Researcher: The starting design is a nanobody against a tick transposon protein from Rhipicephalus.

Target: MYYPPPHKPLNREDAVAWRQLQNNSFSCLYILHLFHPAQYPSYCLYCGANPTVYHCTWECPQPQGYRPIPSPSHSSWETALTSSEPQEQRRLIQRARGVARPNGALN

Nanobody: QVKLQESGGGLVQPGGSLRLSCASSVPISSFLLMGWYRQAPGKQRELVAGILFDGETNYADSVKGRFTISRDDAKNTVFLQMNSLTTEDTAVYYCNAYRNEGSRLLEYWGQGTQVTVSS

Predicted starting complex, target first:
């Protein structure tokens, strides 16, 4: 694992969320659809694309309540997850919770 | 490298039971979702049962009450207990799992195990 551990001064809940983003434990609407296809849609509620954690948190061009990330990519998302700065970590955690929850994420 | 291996299939009489196992080469706590699908000859593959990372389960209507999915993290194994089998349950059963790897969600499948319900 190339990610630094979540650490000071993150609180316990934020440290867990940061590790979940880094170690692929953050759920998303796409997983929920695979789990229960009759209950969950297979598409992002805002733009219609595949509603993965990456899409909903980073790539989505129409995130409700957040400005779109300029020029989003898988590499820039993965780079953001290597941050050791607690304020940057908190911003990404808050974004992931805020964007992912409206799309049915469980974290 | 993630590998999933099913076992426990075979021939059984109607009304009988079988227990399928899916062993993982990696900790199953690393998966967001694991499940069982089946495919009968000439039919499309269909979801049978799924289990989320938090233990919540879901079942196809056709198996609800008869099949139970469960997981044992210490054994890195997911199970499908199949009771009250009918000839309609005859199919190849596949284990599958999903996890994020970096920014991408990846899907893994086993090779399948045959279940035949026949007098």
């Amino acid at each position: 694992m190339y990610y630094p551990p979540p650490h000071k001064p993150l609180n316990r809940e934020d440290a867990v969320a940061w590790r979940q983003l880094q170690n692929n434990s953050f759920s998303c609407l796409y997983i929920l659809h695979l789990f229960h296809p009759a209950q969950y849609p297979s598409y992002c509620l805002y733009c219609g694309a595949n509603p993965t954690v990456y899409h909903c948190t980073w790539e989505c061009p129409q995130p409700q309540g957040y400005r779109p990330i300029p020029s989003p990519s898988h590499s820039s998302w993965e780079t953001a997850l290597t941050s050791s700065e607690p304020q940057e970590q908190r911003r990404l955690i808050q974004r992931a919770r805020g964007v992912a929850r409206p799309n049915g994420a469980l974290n | 490298q993630v590998k999933l291996q099913e076992s426990g299939g075979g021939l059984v009489q109607p009304g009988g039971s079988l227990r399928l196992s899916c062993a993982s080469s990696v900790p199953i706590s690393s998966f967001l979702l694991m499940g069982w699908y089946r495919q009968a000859p000439g039919k499309q593959r269909e979801l049978v049962a799924g289990i989320l990372f938090d233990g919540e389960t879901n079942y196809a209507d056709s198996v609800k009450g008869r099949f139970t999915i469960s997981r044992d993290d210490a054994k890195n194994t997911v199970f499908l207990q199949m009771n009250s089998l009918t000839t309609e349950d005859t199919a190849v059963y596949y284990c599958n799992a999903y996890r994020n790897e970096g920014s991408r969600l990846l899907e893994y499948w086993g090779q399948g195990t045959q279940v035949t319900v026949s007098s």

Numbering is sequential along each chain, with no antibody scheme. How does the binder sit?

Modeller: Structures and outcomes here are computed rather than measured, with each effect reflecting how a structure prediction model rates the interface. Binder Leu33 in CDR1 and Leu52, Glu56 and Asn58 in CDR2 gather around target Phe35. CDR3 reaches target Asn24, the helical residues Tyr30, Ile31 and Leu34, and a patch around His74 and Glu78.

Researcher: Binder Asn58 hydrogen-bonds to the backbone of target Phe35, while in CDR3, Asn100 bonds to target Asn24 and Ser103 to target His74 and Glu78. What do Asn58Lys, Asn100Glu and Ser103Pro do together?

Modeller: The predicted effect is negative, so the start remains the reference, the design that mutations build on. No reliable pose emerges. Lost hydrogen bonds may be responsible, but no single mutation can be blamed.

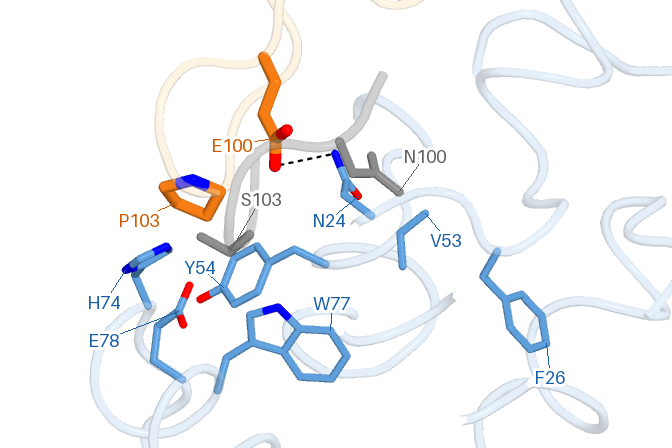
Ser103Pro and Asn100Glu near target Asn24, His74 and Glu78, with old side chains gray, new ones orange and target residues blue. Here and below, any dashes link polar atoms that lie close in one sampled model; the description keeps to bonds found in a majority of the models.

Researcher: Leu105 in CDR3 rests against target Tyr30 and Ile31. What about Leu105Tyr?

Modeller: This variant is more likely to bind, by the model, and becomes the reference. Tyrosine keeps those contacts, reaches target Cys28 and Thr52, and hydrogen-bonds to target Asn24. Its ring and hydroxyl probably suit a site that is partly hydrophobic and partly polar.

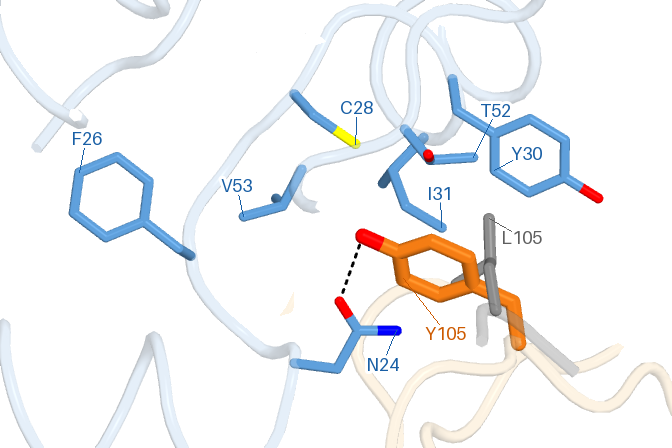
Leu105Tyr with target Asn24, Cys28, Tyr30, Ile31 and Thr52.

Researcher: And Tyr105Asp, replacing the ring that lies against target Tyr30 and Ile31?

Modeller: The predicted effect is strongly negative, and the binder cannot be placed with confidence. Aspartate is probably too short to span the site, and its charge would be costly to bury.

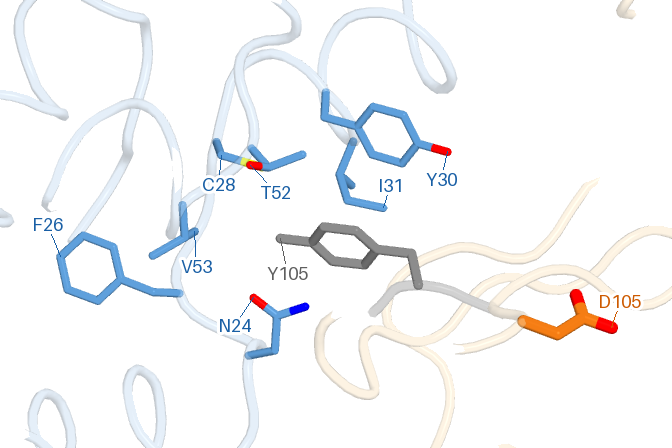
Tyr105Asp laid onto the earlier pose, near target Asn24, Tyr30 and Ile31.

Researcher: Gly50 in CDR2 grazes target Phe35, Gly102 in CDR3 grazes target Gln22 and Asn24, and binder Tyr105 bonds to that Asn24. How do Gly50Tyr, Gly102Pro and Tyr105Leu fare?

Modeller: By the model, the combination is far less likely to bind. Without a dependable pose, crowding, a stiffened loop and the missing Tyr105 all remain possible causes.

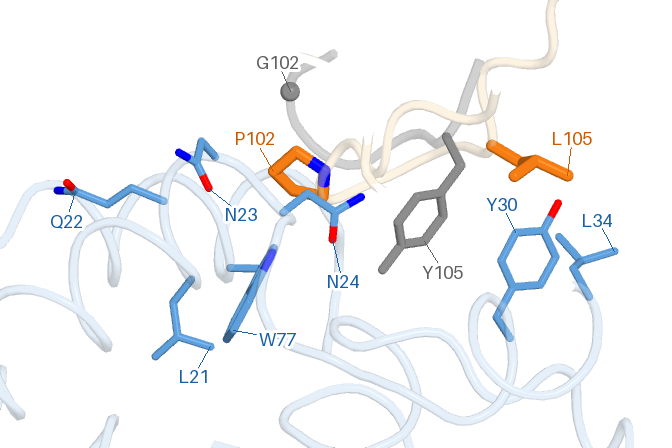
Tyr105Leu and Gly102Pro overlaid on the earlier pose, near target Gln22, Asn24 and Tyr30.

Researcher: Binder Asn100 now bonds to the backbone of target Asn23 and touches target Asn24. What follows from Asn100Glu alone?

Modeller: A large negative predicted effect, with no trustworthy placement. Glutamate is longer, charged and unable to donate a side-chain hydrogen bond, so it may fit poorly against this target loop.

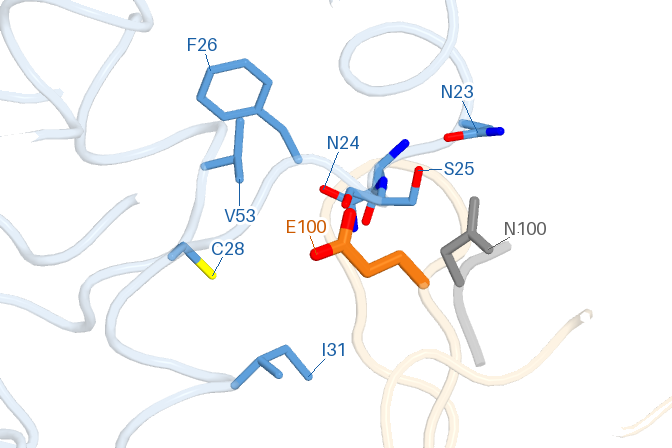
Asn100Glu laid onto the earlier pose, beside target Asn23, Asn24 and Ser25.

Researcher: What about Gly102Lys, where the glycine only brushes target Gln22 and Asn24?

Modeller: The variant is far more likely to bind, by the model, and is the new reference. Lys102 lies against target Glu78, and its backbone bonds to target Asn24. Binder Ser103 also gains a backbone bond to Glu78. A positive charge near that acidic residue plausibly helps settle the loop.

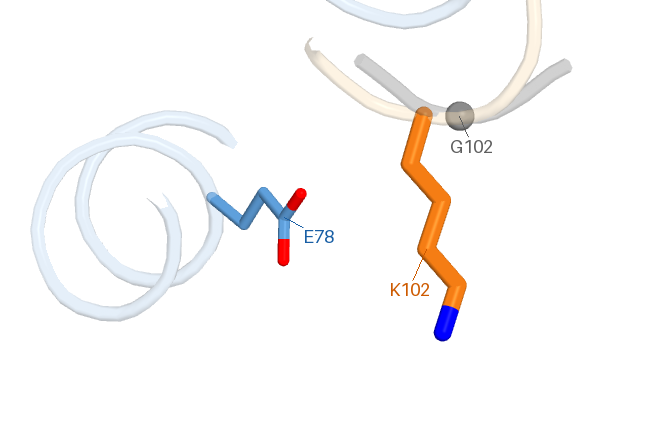
Gly102Lys beside target Glu78.

Researcher: Binder Tyr105 still touches target Asn24, Tyr30, Ile31 and Thr52. What does Tyr105Leu do with Lys102 present?

Modeller: Its predicted effect is strongly negative. The pose becomes uncertain, suggesting that the lysine cannot make up for the tyrosine's packing and hydrogen bond.

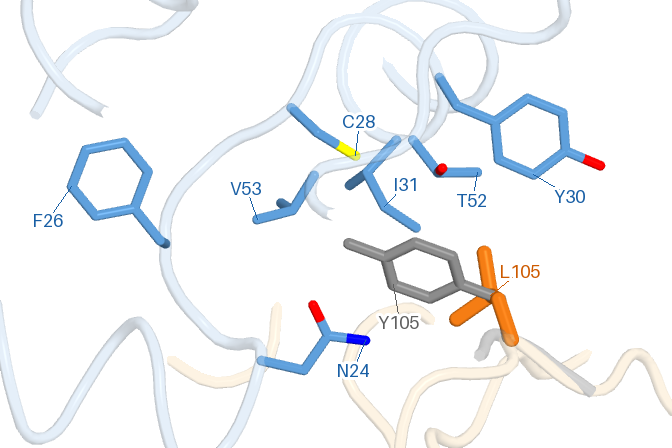
Tyr105Leu with target Asn24, Tyr30, Ile31 and Thr52.

Researcher: Asn100Gln lengthens the amide side chain that bonds to the backbone of target Asn23. What happens?

Modeller: The model makes this variant much less likely to bind. Gln100 bonds to target Asn24 through its backbone, but the Asn23 bond goes, and binder Arg104 and Tyr105 lose their bonds to Asn24. The extra length seems to disturb its neighbours.

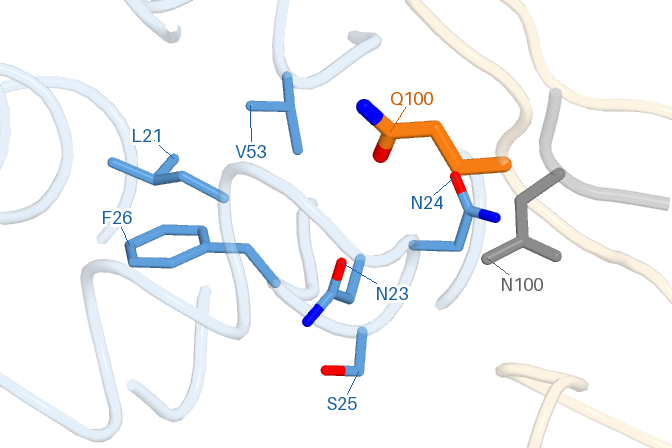
Asn100Gln near target Asn23, Asn24 and Ser25.

Researcher: Asn100Leu, Lys102Gly and Tyr105Leu each replace a residue in contact with target Asn24. What is their joint effect?

Modeller: It is predicted to be strongly negative, and no clear pose results. The variant undoes two favourable mutations, which could be enough to explain it, so the part played by Leu100 is unknown.

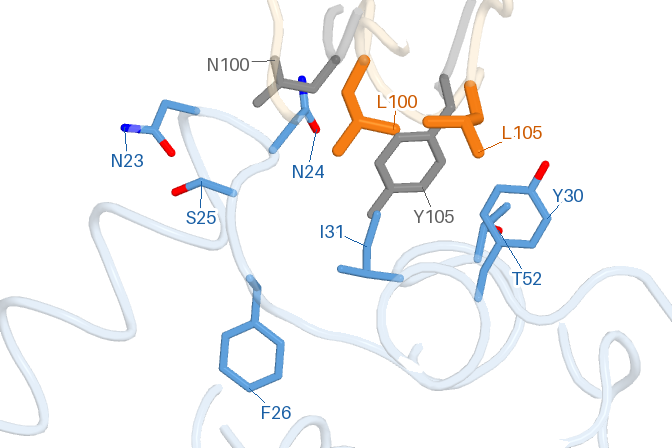
Tyr105Leu and Asn100Leu near target Asn23, Asn24, Tyr30 and Ile31.

Researcher: In CDR2, Leu52 leans on target Phe35 and Thr57 hardly reaches it, while Tyr98 in CDR3 touches target Leu34. What about Leu52Met, Thr57Ile and Tyr98His?

Modeller: The predicted effect is positive, and all three enter the reference. Met52 touches target Ile31 as well as Phe35, and His98 keeps target Leu34 while hydrogen-bonding to target Tyr30. Ile57 stays peripheral. Flexible hydrophobic packing or the new bond could explain the gain, but neither is isolated.

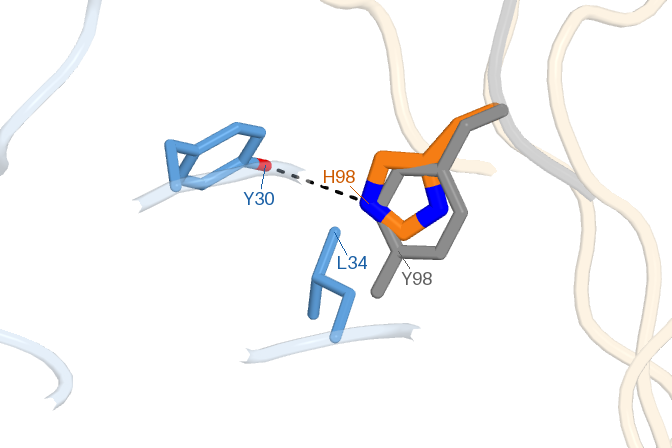
Tyr98His with target Tyr30 and Leu34.

Researcher: Glu56 in CDR2 also lies against target Phe35. What does reversing its charge with Glu56Arg do?

Modeller: That leaves the nanobody less likely to bind, by the model. Arginine still touches Phe35, and the small shifts elsewhere do not clearly explain the decline.

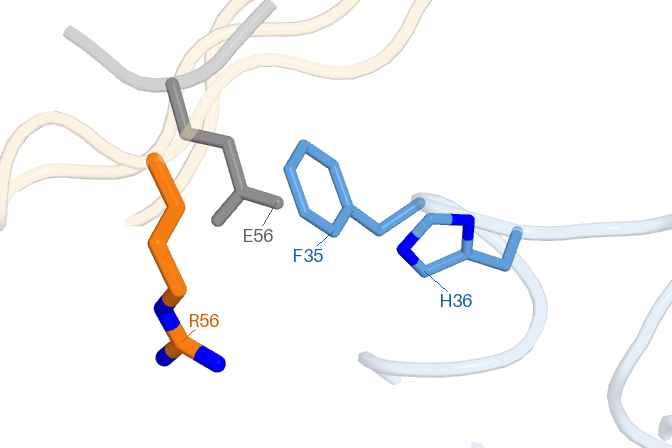
Glu56Arg beside target Phe35 and His36.

Researcher: And Ile57Val, where the isoleucine only skims target Phe35?

Modeller: The predicted effect is about neutral, so the reference keeps Ile57. Valine makes equally little contact, which probably explains the tolerance.

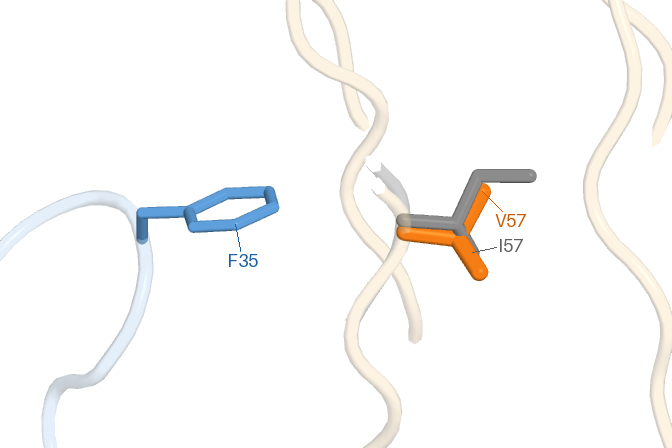
Ile57Val near target Phe35.

Researcher: Binder Ser103 hydrogen-bonds to target His74 and Glu78. How does Ser103Leu compare?

Modeller: By the model, it is less likely to bind. Leucine touches both residues but bonds to neither, and binder His98, Lys102 and Arg104 also lose hydrogen bonds. This polar patch appears to prefer a small hydroxyl side chain to hydrophobic bulk.

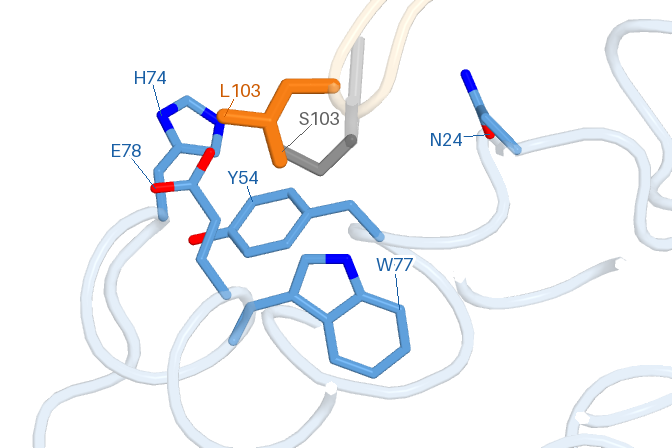
Ser103Leu with target Tyr54, His74, Trp77 and Glu78.

Researcher: In this reference, Tyr105 bonds to target Asn24 and contacts target Cys28, Tyr30, Ile31 and Thr52. What does Tyr105Leu do here?

Modeller: The predicted effect is large and negative. Of those partners, leucine retains only Tyr30, and contacts gained elsewhere apparently fail to compensate.

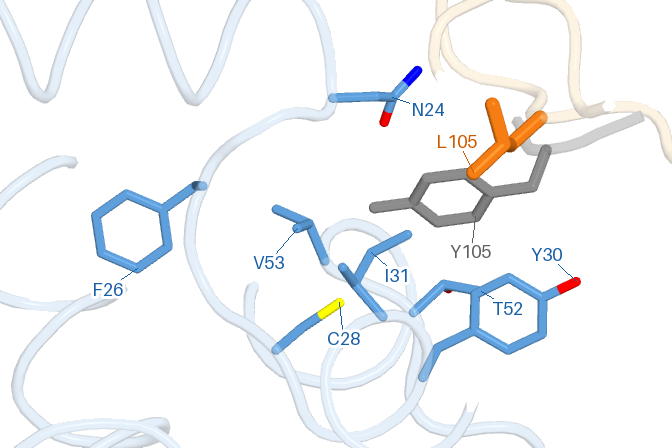
Tyr105Leu among target Asn24, Cys28, Tyr30, Ile31 and Thr52.

Researcher: Asn100Gly removes the side chain that bonds to target Asn23 and touches target Asn24. What is the result?

Modeller: The variant is more likely to bind, by the model, and takes over as the reference. Gly100 scarcely meets either residue. Binder Leu32 gains contact with target Ser25 and binder Ser103 with target His74, although binder His98 and Lys102 lose hydrogen bonds. Given the glutamate and glutamine results, room or backbone freedom may matter more here than the asparagine's bond.

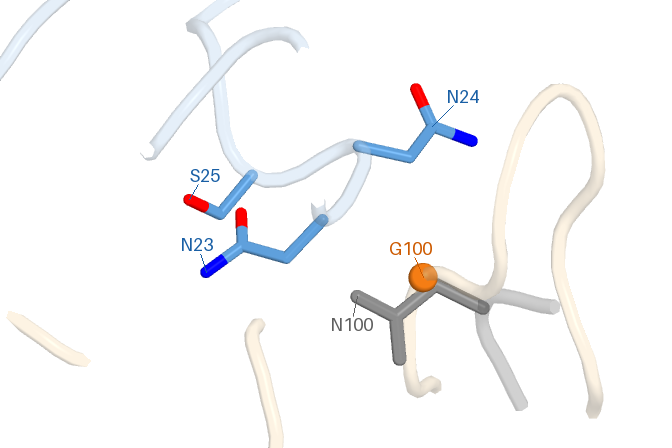
Asn100Gly beside target Asn23, Asn24 and Ser25.

Researcher: Binder Gly50 makes only glancing contact with target Phe35. What about Gly50Trp?

Modeller: The predicted effect is strongly negative, with no convincing pose. The bulky indole probably takes up space that Phe35 needs.

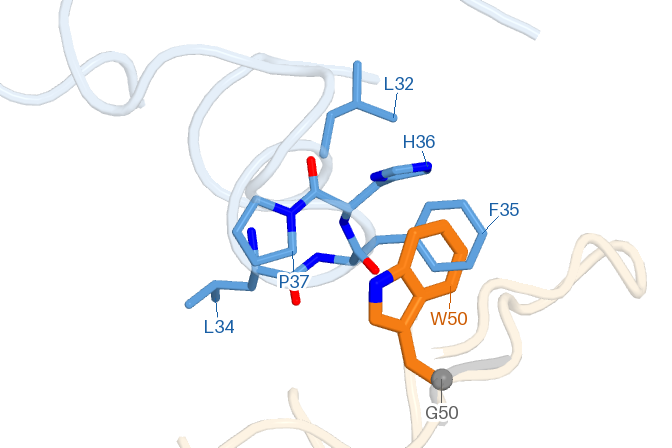
Gly50Trp overlaid on the earlier pose, near target Leu34, Phe35, His36 and Pro37.

Researcher: With Gly100 in place, binder Tyr105 still bonds to target Asn24 and reaches target Thr52. How does Tyr105Leu fare now?

Modeller: It is far less likely to bind, by the model. Leucine touches target Asn24, Tyr30 and Ile31 but lacks the hydrogen bond and the Thr52 contact, suggesting that tyrosine's reach and polar tip matter.

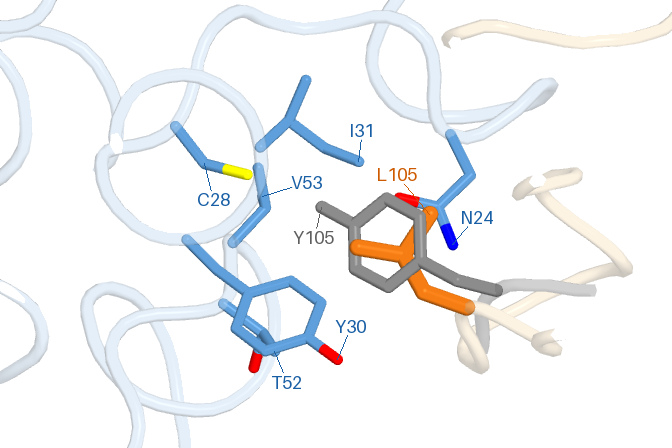
Tyr105Leu near target Asn24, Tyr30, Ile31 and Thr52.

Researcher: And Tyr105Val, replacing that same tyrosine beside target Asn24, Tyr30, Ile31 and Thr52?

Modeller: The predicted effect is negative. Valine touches only Tyr30, probably because it is too short to reach further. The contacts do not explain why it costs less than leucine.

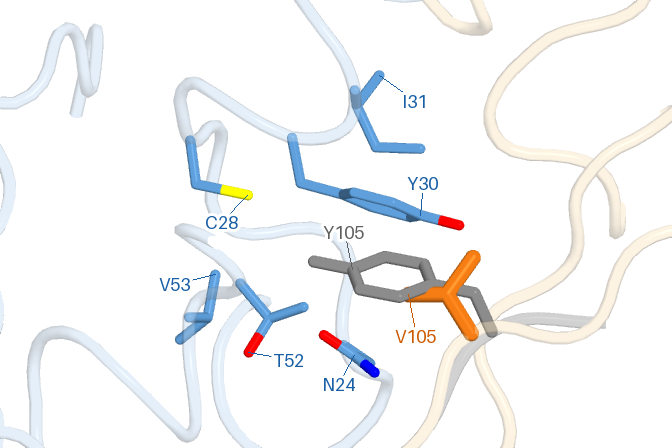
Tyr105Val with target Asn24, Tyr30, Ile31 and Thr52.

Researcher: Binder Gly50 grazes target Phe35, Met52 contacts target Ile31 and Phe35, and Asn58 bonds to target Phe35 and His36. What do Gly50Met, Met52Ile and Asn58Tyr do?

Modeller: Together they make binding much less likely, by the model, and the pose is unresolved. Crowding around Phe35 and loss of the asparagine's bonds are plausible causes, but cannot be separated.

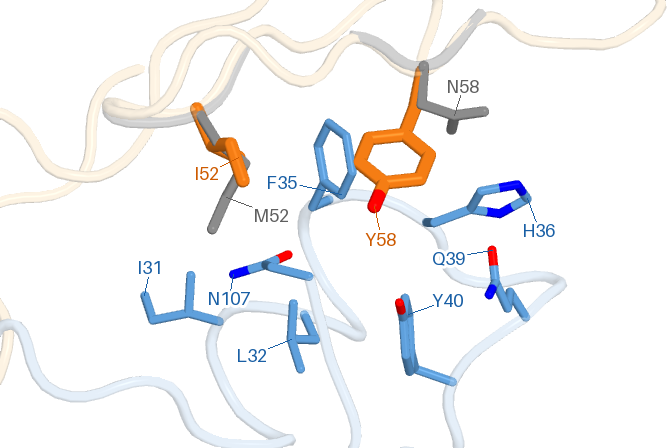
Asn58Tyr and Met52Ile laid onto the earlier pose, near target Ile31, Phe35 and His36.

Researcher: Which design comes out best overall?

Modeller: The one carrying Leu52Met, Thr57Ile, Tyr98His, Asn100Gly, Gly102Lys and Leu105Tyr. By the model, it is far more likely to bind than the start, and its interface is confidently predicted.

Its sequence is: QVKLQESGGGLVQPGGSLRLSCASSVPISSFLLMGWYRQAPGKQRELVAGIMFDGEINYADSVKGRFTISRDDAKNTVFLQMNSLTTEDTAVYYCNAHRGEKSRYLEYWGQGTQVTVSS

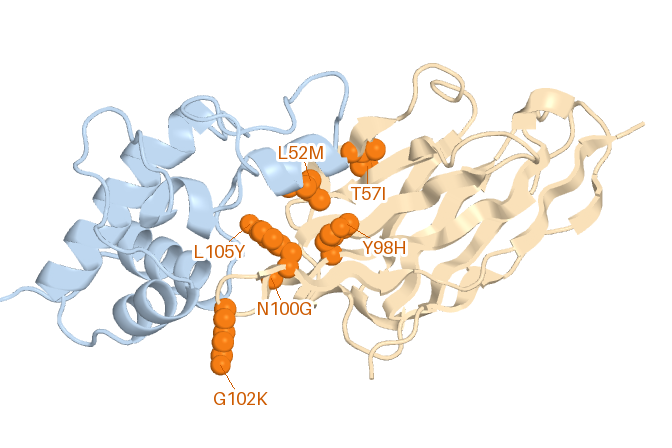
The whole final complex, with the target pale blue, the binder pale orange and side chains that differ from the start as orange spheres.

Researcher: What does this target want from a binder?

Modeller: In CDR3, the predictions favor tyrosine at 105, lying against target Tyr30, Ile31 and Thr52 while bonding to target Asn24. They also favor lysine at 102 beside target Glu78, serine at 103 bonding to target His74 and Glu78, and glycine at 100.

Around target Phe35, the favored design has hydrophobic Leu33 and Met52, a tiny Gly50 and a hydrogen-bonding Asn58. Support for Met52, Asn58 and His98 comes only from contacts and combined mutations, and for Leu33 from contacts alone. Binder position 57 accepts isoleucine or valine.

The predictions argue against leucine, valine or aspartate at 105, glutamate or glutamine at 100, leucine at 103, arginine at 56 and a bulky side chain at 50.